# Tuning a nanobody against a Vespula EFG-domain protein

The target is the elongation factor EFG domain-containing protein from Vespula, possibly just one domain of it: MKLLMRKGESIILEPIMNIEIVTMNEYSSSVLADLSQRRCEIQNVDTRGGNKVITAFVPLSNLLGYSTSLRSITSGNSTFTVEFSHYKAMESIFEEETIKRITGF

The starting nanobody, numbered sequentially rather than by an antibody scheme: QVQLVESGGGLVRTGGSLRLSCAASGSISSNYNFKWYRQAPGLQREWIATINPDGRAFYASSVEGRFTGSRENEETVYLYLNNLEPEDTAVYYCEVFNPDTWDSYWGQGTQVTVSS

In silico complex, binder last:
Amino acid sequence: MKLLMRKGESIILEPIMNIEIVTMNEYSSSVLADLSQRRCEIQNVDTRGGNKVITAFVPLSNLLGYSTSLRSITSGNSTFTVEFSHYKAMESIFEEETIKRITGF
Amino acid sequence: QVQLVESGGGLVRTGGSLRLSCAASGSISSNYNFKWYRQAPGLQREWIATINPDGRAFYASSVEGRFTGSRENEETVYLYLNNLEPEDTAVYYCEVFNPDTWDSYWGQGTQVTVSS
């Protein structure tokens, strides 16, 4: 999470990640459902042999525990990669306590 | 601000079909994503479809092959519900979100009831 400070207010920028998941065809619907609960934007679902390749944008804060969840819903039949895509602006906040809660620092 | 109105719900017998629509108004653009969800009484909201700006649609396995999503234009999407079963009974919601800010807007929902 990134903070911008100006004029006594803070604007929180949340990292939006580009995630690519490769899983077997039979697990793709479960992966898509899980990503949707994580407030994702599904970018593409492609088929390569017996696998689905799913790409999506997802907020970094919504990827907590994702490796474990993905392993569970696919019975370990998946891989994924994550890279930074862009920031999104959150509502301006004027309370330092809210910033500490969100950032964990 | 974006406003969404779902319509097309109703009562239908098992095996029947419905067309749901989601009409957006306000500050919407061609790059916004539309998603369909449903919620049966006492259950969590379930994602069922995503319709991308280019018109491609992606479905939950529970509805794949029976439901078809389409995008008529920047402001209107449809969800065609075919071979309906009693388990499809739910309030169906449309979500649209701005991919630049990740803000979401929701409709009030439309009731679909499938009788045996």

All structures and outcomes here come from computational predictions, not measurements.

## Trial 1: Phe97→Leu and Asp100→Tyr

Both mutations fell in the nanobody's CDR3, whose starting contacts could not be reliably modelled. Their predicted effect on binding was an improvement, and the pair became the baseline.

Leu97 grazed the target's Arg39, Cys40 and Glu41, while Tyr100 formed a backbone-to-backbone hydrogen bond with its Ala89. Either mutation could have helped settle the loop.

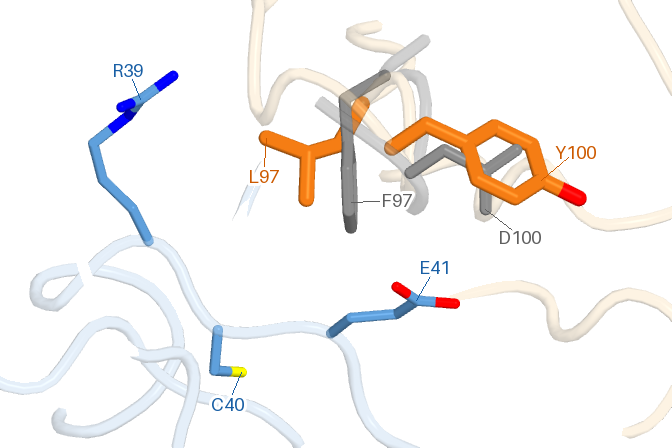
Phe97→Leu and Asp100→Tyr (old side chains gray, new ones orange), with the target's Arg39, Cys40 and Glu41 in blue. Only one of the repeated predictions is pictured each time, with dashes for its possible hydrogen bonds; the description keeps to bonds found in a majority of the models.

## Trial 2: Ser104→Thr

Ser104 in CDR3 hydrogen-bonded to the target's Arg39. With threonine in place, the nanobody was predicted to bind better, and the mutation was kept.

Thr104 rested against Arg39, its extra methyl perhaps suiting arginine's hydrocarbon stem. Elsewhere, the nanobody's Tyr37 gained a hydrogen bond to the backbone of target Ser36, while its Asn33 left target Glu41.

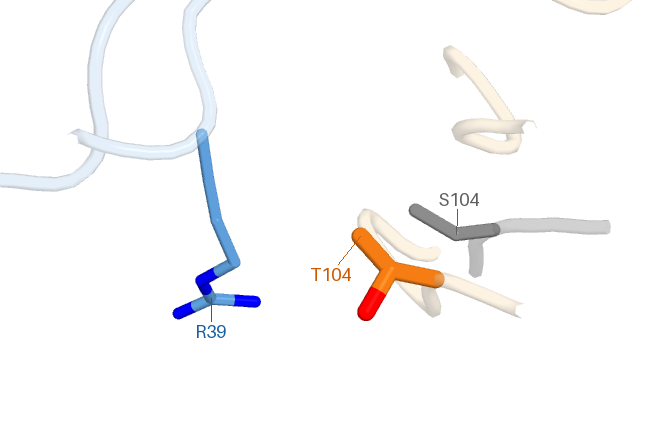
Ser104→Thr with the target's Arg39.

## Trial 3: Pro99→Thr

Pro99 in CDR3 only brushed the target's Glu41. Threonine raised predicted affinity and joined the baseline.

Thr99 sat more fully against Glu41. Removing proline's rigid ring may have let the loop settle closer.

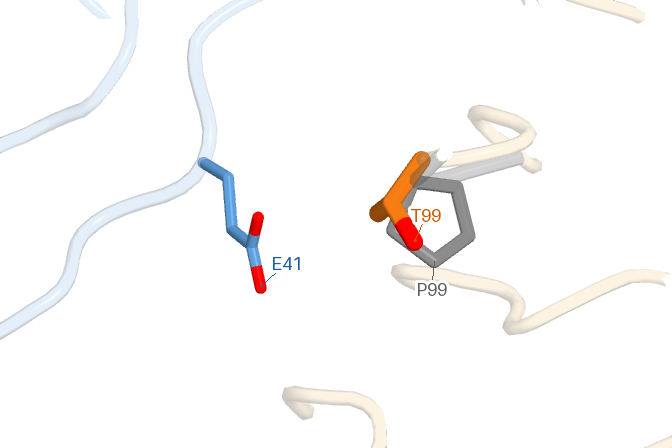
Pro99→Thr with the target's Glu41.

## Trial 4: Leu97→Thr

Leu97 lightly touched the target's Arg39, Cys40 and Glu41. The predicted effect of threonine was weaker binding, so leucine stayed.

Thr97 made no lasting contact and the nanobody's Thr104 left target Arg39, although its Lys35 gained a hydrogen bond to the target's Ser36 backbone. Leucine's longer, greasier side chain may support the surrounding packing.

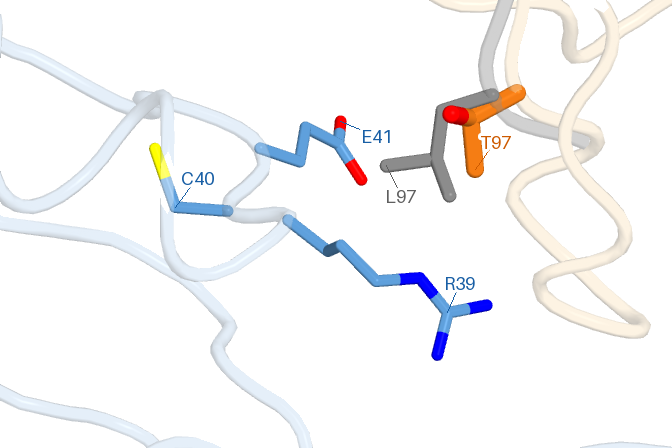
Leu97→Thr with the target's Arg39, Cys40 and Glu41.

## Trial 5: Asp54→Arg and Trp102→Tyr

Asp54 in CDR2 had no consistent partner. Trp102 in CDR3 lay against the target's Ile16, Arg39, Cys40, Glu41, Phe57, Pro59 and Lys88, and its backbone hydrogen-bonded to Arg39. The double mutant was predicted to bind far worse and was dropped.

Arg54 just reached target Gln43. Tyr102 kept the backbone bond but lost Cys40, Glu41 and Phe57. New contacts formed elsewhere, but the nanobody's Arg56 and Tyr100 lost their hydrogen bonds. The smaller ring is a plausible culprit, though it was not tested alone.

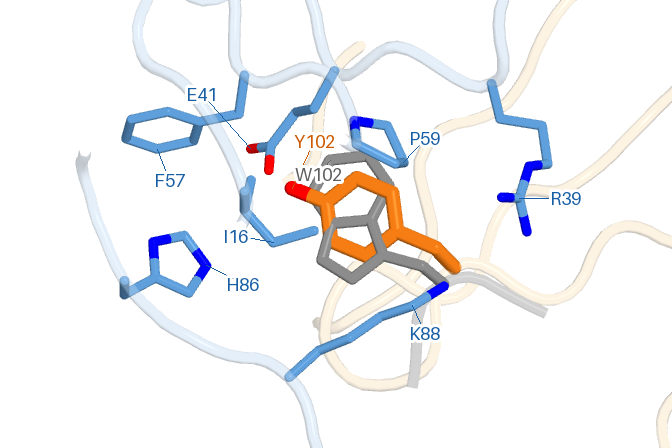
Trp102→Tyr with target residues including Ile16, Arg39, Phe57 and Pro59.

## Trial 6: Arg56→Lys and Phe58→Leu

In CDR2, Arg56 hydrogen-bonded to the backbone of target Gln43, and Phe58 covered target Ile42, Asn44 and Val45. These mutations sharply lowered predicted affinity, leaving the baseline unchanged.

The nanobody shifted. Lys56 found no stable partner, and Leu58 traded Asn44 for target Leu32. The nanobody's Asn33 gained hydrogen bonds while its Trp47 and Asn52 lost theirs, suggesting that CDR2 helps set the whole binding position.

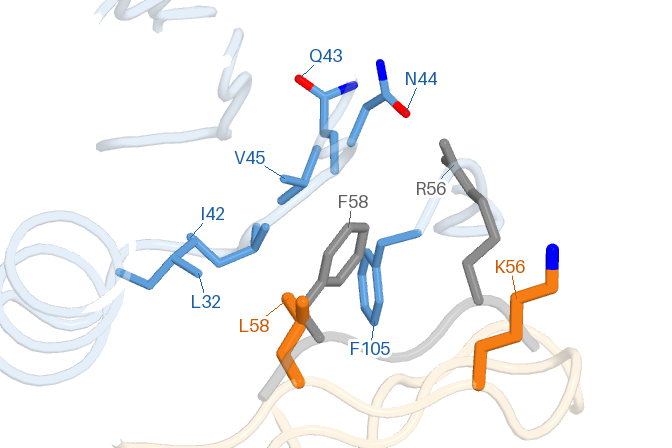
Arg56→Lys and Phe58→Leu with the target's Leu32 and Ile42 through Val45.

## Trial 7: Trp102→Arg

Trp102 spanned the target patch around Ile16, Phe57 and Pro59. The predicted effect of arginine was a large loss of binding, and it was discarded.

No reliable complex emerged. A flexible, charged chain probably cannot replace a broad ring here, especially beside the target's positive Arg39 and Lys88.

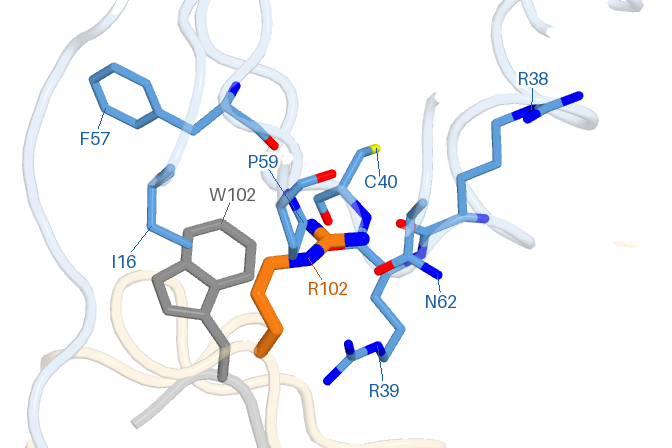
Trp102→Arg laid onto the baseline pose, with target residues including Ile16, Arg39, Phe57 and Pro59.

## Trial 8: Lys35→Thr and Arg56→Thr

Lys35 in CDR1 leaned on target Ser36 and hydrogen-bonded to the target's Cys40 backbone, while Arg56 bonded to its Gln43 backbone. With both threonines, modelled binding was far worse, so neither was kept.

Neither held a target contact. Threonine is probably too short to reach those backbone groups, though each mutation's share is unknown.

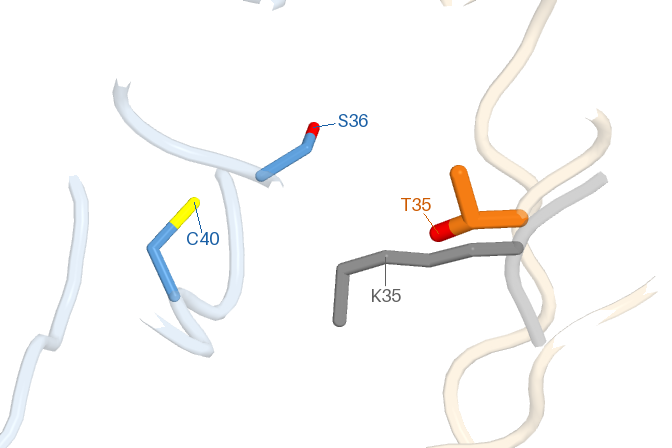
Lys35→Thr with the target's Ser36 and Cys40.

## Trial 9: Phe58→Leu

This mutation alone replaced the ring covering target Ile42, Asn44 and Val45. It greatly lowered predicted affinity and was not kept.

Leu58 retained Ile42 and Val45 but lost Asn44, and the nanobody's Lys35 and Thr104 lost packing too. Hydrophobicity alone seemed insufficient, and this mutation could account for the drop in trial 6.

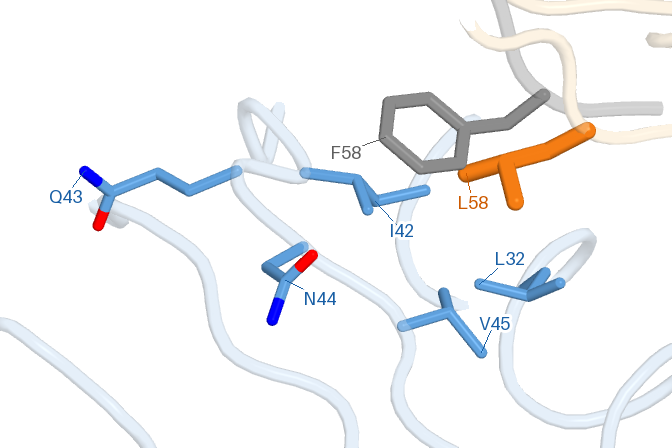
Phe58→Leu with the target's Leu32 and Ile42 through Val45.

## Trial 10: Phe58→Ser

Serine replaced the same ring over target Ile42 and Val45. Its predicted effect was a large reduction in binding, so phenylalanine stayed.

The complex could not be placed with confidence. A small polar residue likely leaves those hydrophobic side chains uncovered.

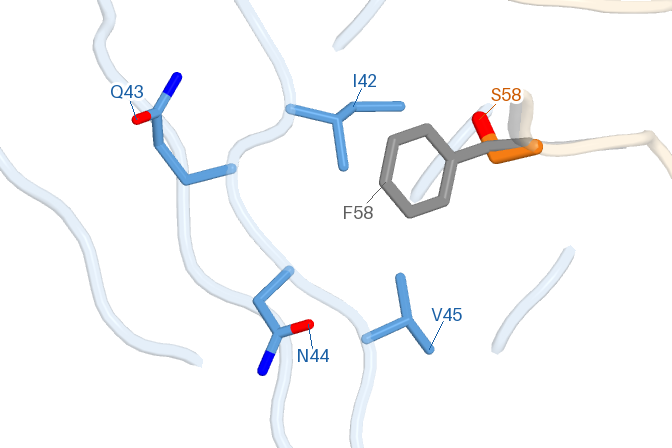
Phe58→Ser laid onto the baseline pose, with the target's Ile42 through Val45.

## Trial 11: Arg56→Gln

Arg56 reached the backbone of target Gln43. With glutamine there, the nanobody was expected to bind far worse, and the baseline stood.

Gln56 lost that hydrogen bond and merely skimmed target Asn44 and Val45. It may lack the reach or positive charge this site favors.

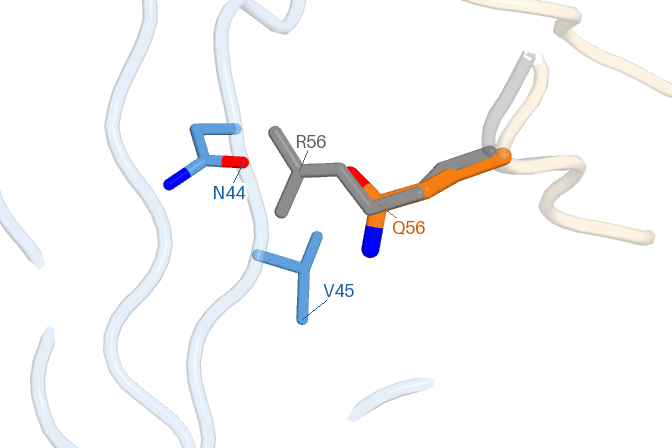
Arg56→Gln with the target's Asn44 and Val45, the old binder laid onto the new pose.

## Trial 12: Arg56→Gly

Glycine removed the side chain bonded to target Gln43 altogether. This lowered predicted affinity, and arginine stayed.

Gly56 had no lasting contact, so the missing bond plausibly mattered. The contacts do not explain why glycine cost less than glutamine.

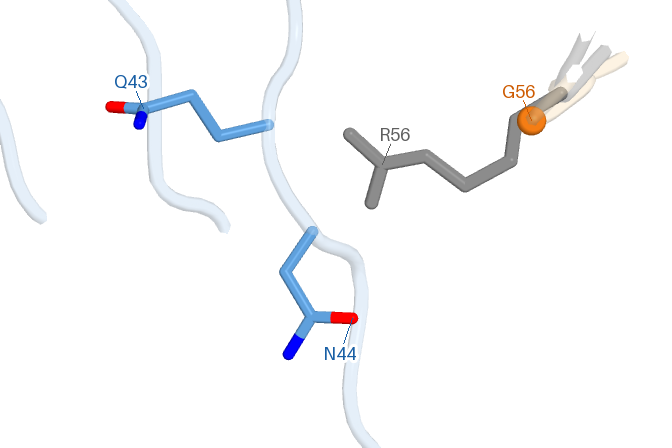
Arg56→Gly with the target's Gln43 and Asn44.

## Trial 13: Ile28→Asn and Asn52→Val

Ile28 in CDR1 had no regular partner, while Asn52 in CDR2 hydrogen-bonded to the backbone of target Ile42. The pair's predicted effect was reduced binding, and it was set aside.

Asn28 also stayed clear of the target. Val52, whose side chain cannot hydrogen-bond, only grazed Ile42. That loss is the likelier cause, though untested alone, and a new bond from the nanobody's Lys35 to target Ser36 apparently did not compensate.

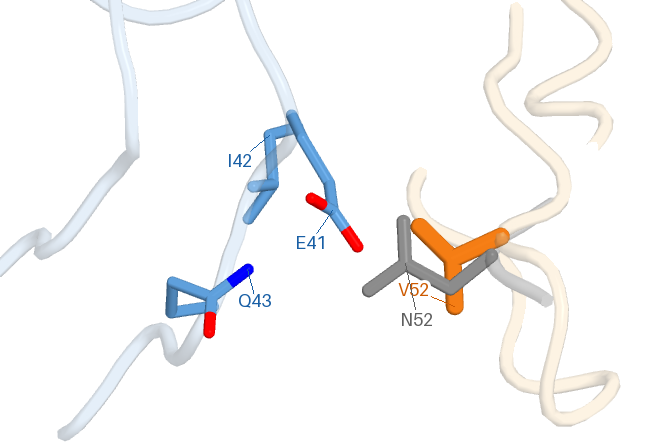
Asn52→Val with the target's Glu41, Ile42 and Gln43.

## Trial 14: Tyr100→Arg and Thr104→Glu

Tyr100 shared a backbone hydrogen bond with target Ala89, and Thr104 rested on target Arg39. With both mutations, predicted binding was about the same, so the baseline was retained.

Arg100 kept the bond and added packing against Ala89, while Glu104 still lay against Arg39. The tolerance may reflect how little a backbone bond depends on its side chain.

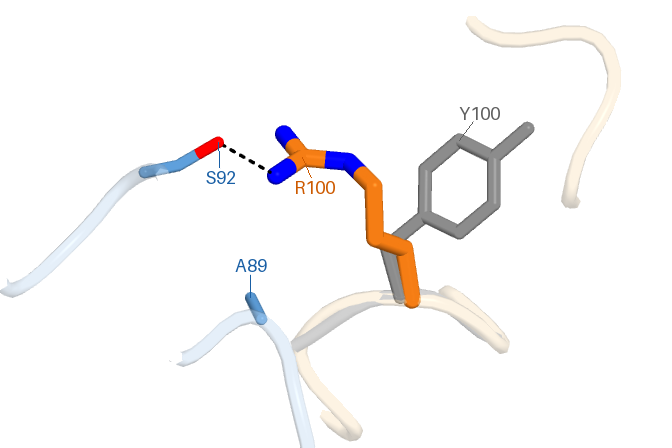
Tyr100→Arg with the target's Ala89 and Ser92.

## Trial 15: Lys35→Asn and Phe58→Gly

Lys35 engaged target Ser36 and Cys40, and Phe58 covered target Ile42, Asn44 and Val45. The mutations steeply lowered predicted affinity and were dropped.

No dependable binding position was found. Given the earlier Phe58 variants, losing the ring could suffice, leaving the effect of Asn35 unclear.

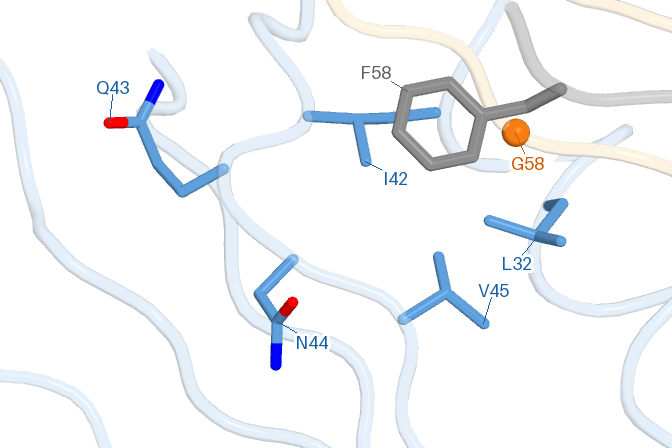
Phe58→Gly with the target's Leu32 and Ile42 through Val45.

## Trial 16: Arg56→Lys and Tyr100→Asp

Arg56 and Tyr100 bonded to the backbone of target Gln43 and Ala89, respectively. The pair's predicted effect on binding was roughly neutral, and the baseline held.

Lys56 hydrogen-bonded to target Asn44 instead, while Asp100 lost the Ala89 bond and brushed target Lys88. Another long, positive side chain can apparently serve at position 56, at least in this pairing, and Tyr100 looked dispensable.

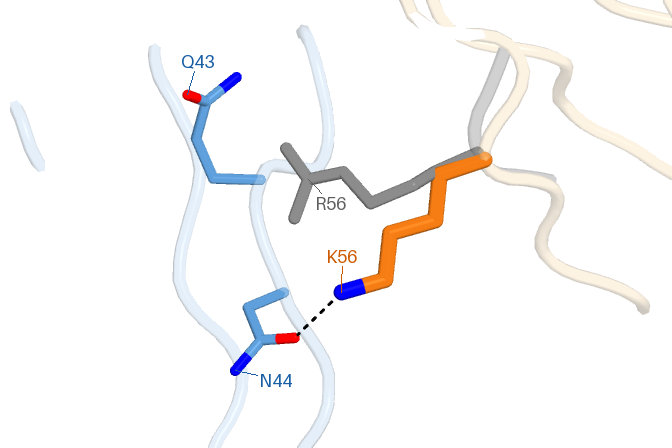
Arg56→Lys with the target's Gln43 and Asn44.

## Trial 17: Trp102→Glu and Asp103→Tyr

Trp102 covered the target patch around Phe57 and Pro59, and neighboring Asp103 sat near the like-charged target Glu91. With both replaced, the nanobody was predicted to bind far worse, and neither mutation was kept.

The complex could not be reliably modelled. Losing tryptophan probably outweighed any relief of charge repulsion, although the two were not separated.

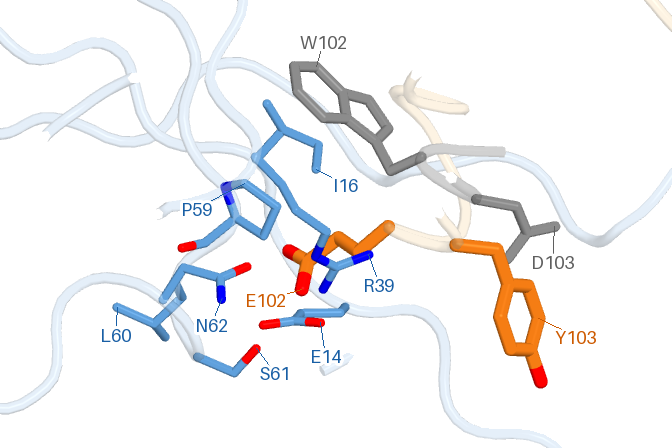
Trp102→Glu and Asp103→Tyr laid onto the baseline pose, with target residues including Ile16, Arg39 and Pro59.

## Trial 18: Phe58→Trp

Tryptophan enlarged the ring lying on target Ile42, Asn44 and Val45. It lowered predicted affinity substantially, so phenylalanine remained.

Trp58 kept those contacts and added target Leu32, so the contacts alone do not explain the drop. The site may need phenylalanine's particular size and shape.

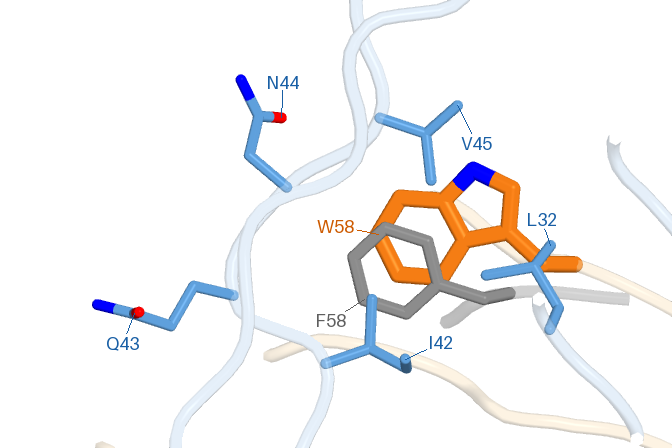
Phe58→Trp with the target's Leu32 and Ile42 through Val45.

## What this target wants

The best design came from trial 3, combining Phe97→Leu, Asp100→Tyr, Pro99→Thr and Ser104→Thr. It had a confidently modelled interface and was predicted to bind far better than the start.

Its sequence: QVQLVESGGGLVRTGGSLRLSCAASGSISSNYNFKWYRQAPGLQREWIATINPDGRAFYASSVEGRFTGSRENEETVYLYLNNLEPEDTAVYYCEVLNTYTWDTYWGQGTQVTVSS

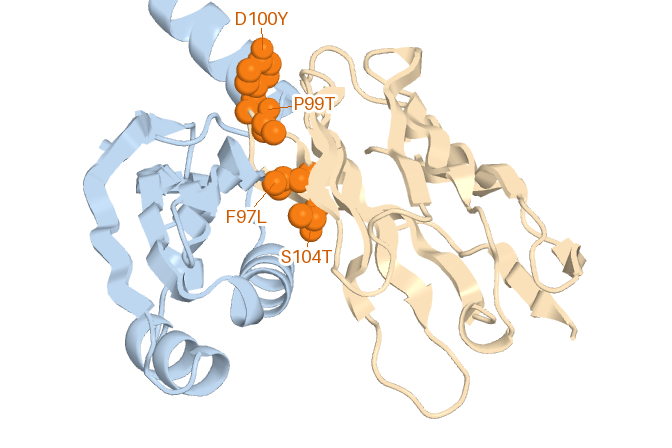
The final complex, with the target pale blue, the nanobody pale orange and the mutated side chains as orange spheres.

The predictions favor two aromatic anchors on the nanobody: Trp102 on the target patch around Ile16, Phe57 and Pro59, and Phe58 over target Ile42, Asn44 and Val45. Every variant that replaced either fared far worse, even with another aromatic ring.

They also favor hydrogen bonds to the target's backbone, from Lys35 to Cys40, Asn52 to Ile42 and Arg56 to Gln43, though Lys35 and Asn52 were only changed alongside other residues. Position 56 appears to want a long, positive side chain, so shorter, neutral ones are best avoided. The nanobody's framework residues Tyr37, Trp47 and Ser61 met the target helix from Ser29 to Ser36 but were never varied.

In CDR3, the predictions prefer leucine to threonine at 97, threonine to proline at 99 and threonine to serine at 104. Positions 100 and 104 tolerated charged residues in paired mutations, making them safer places to experiment than either aromatic anchor.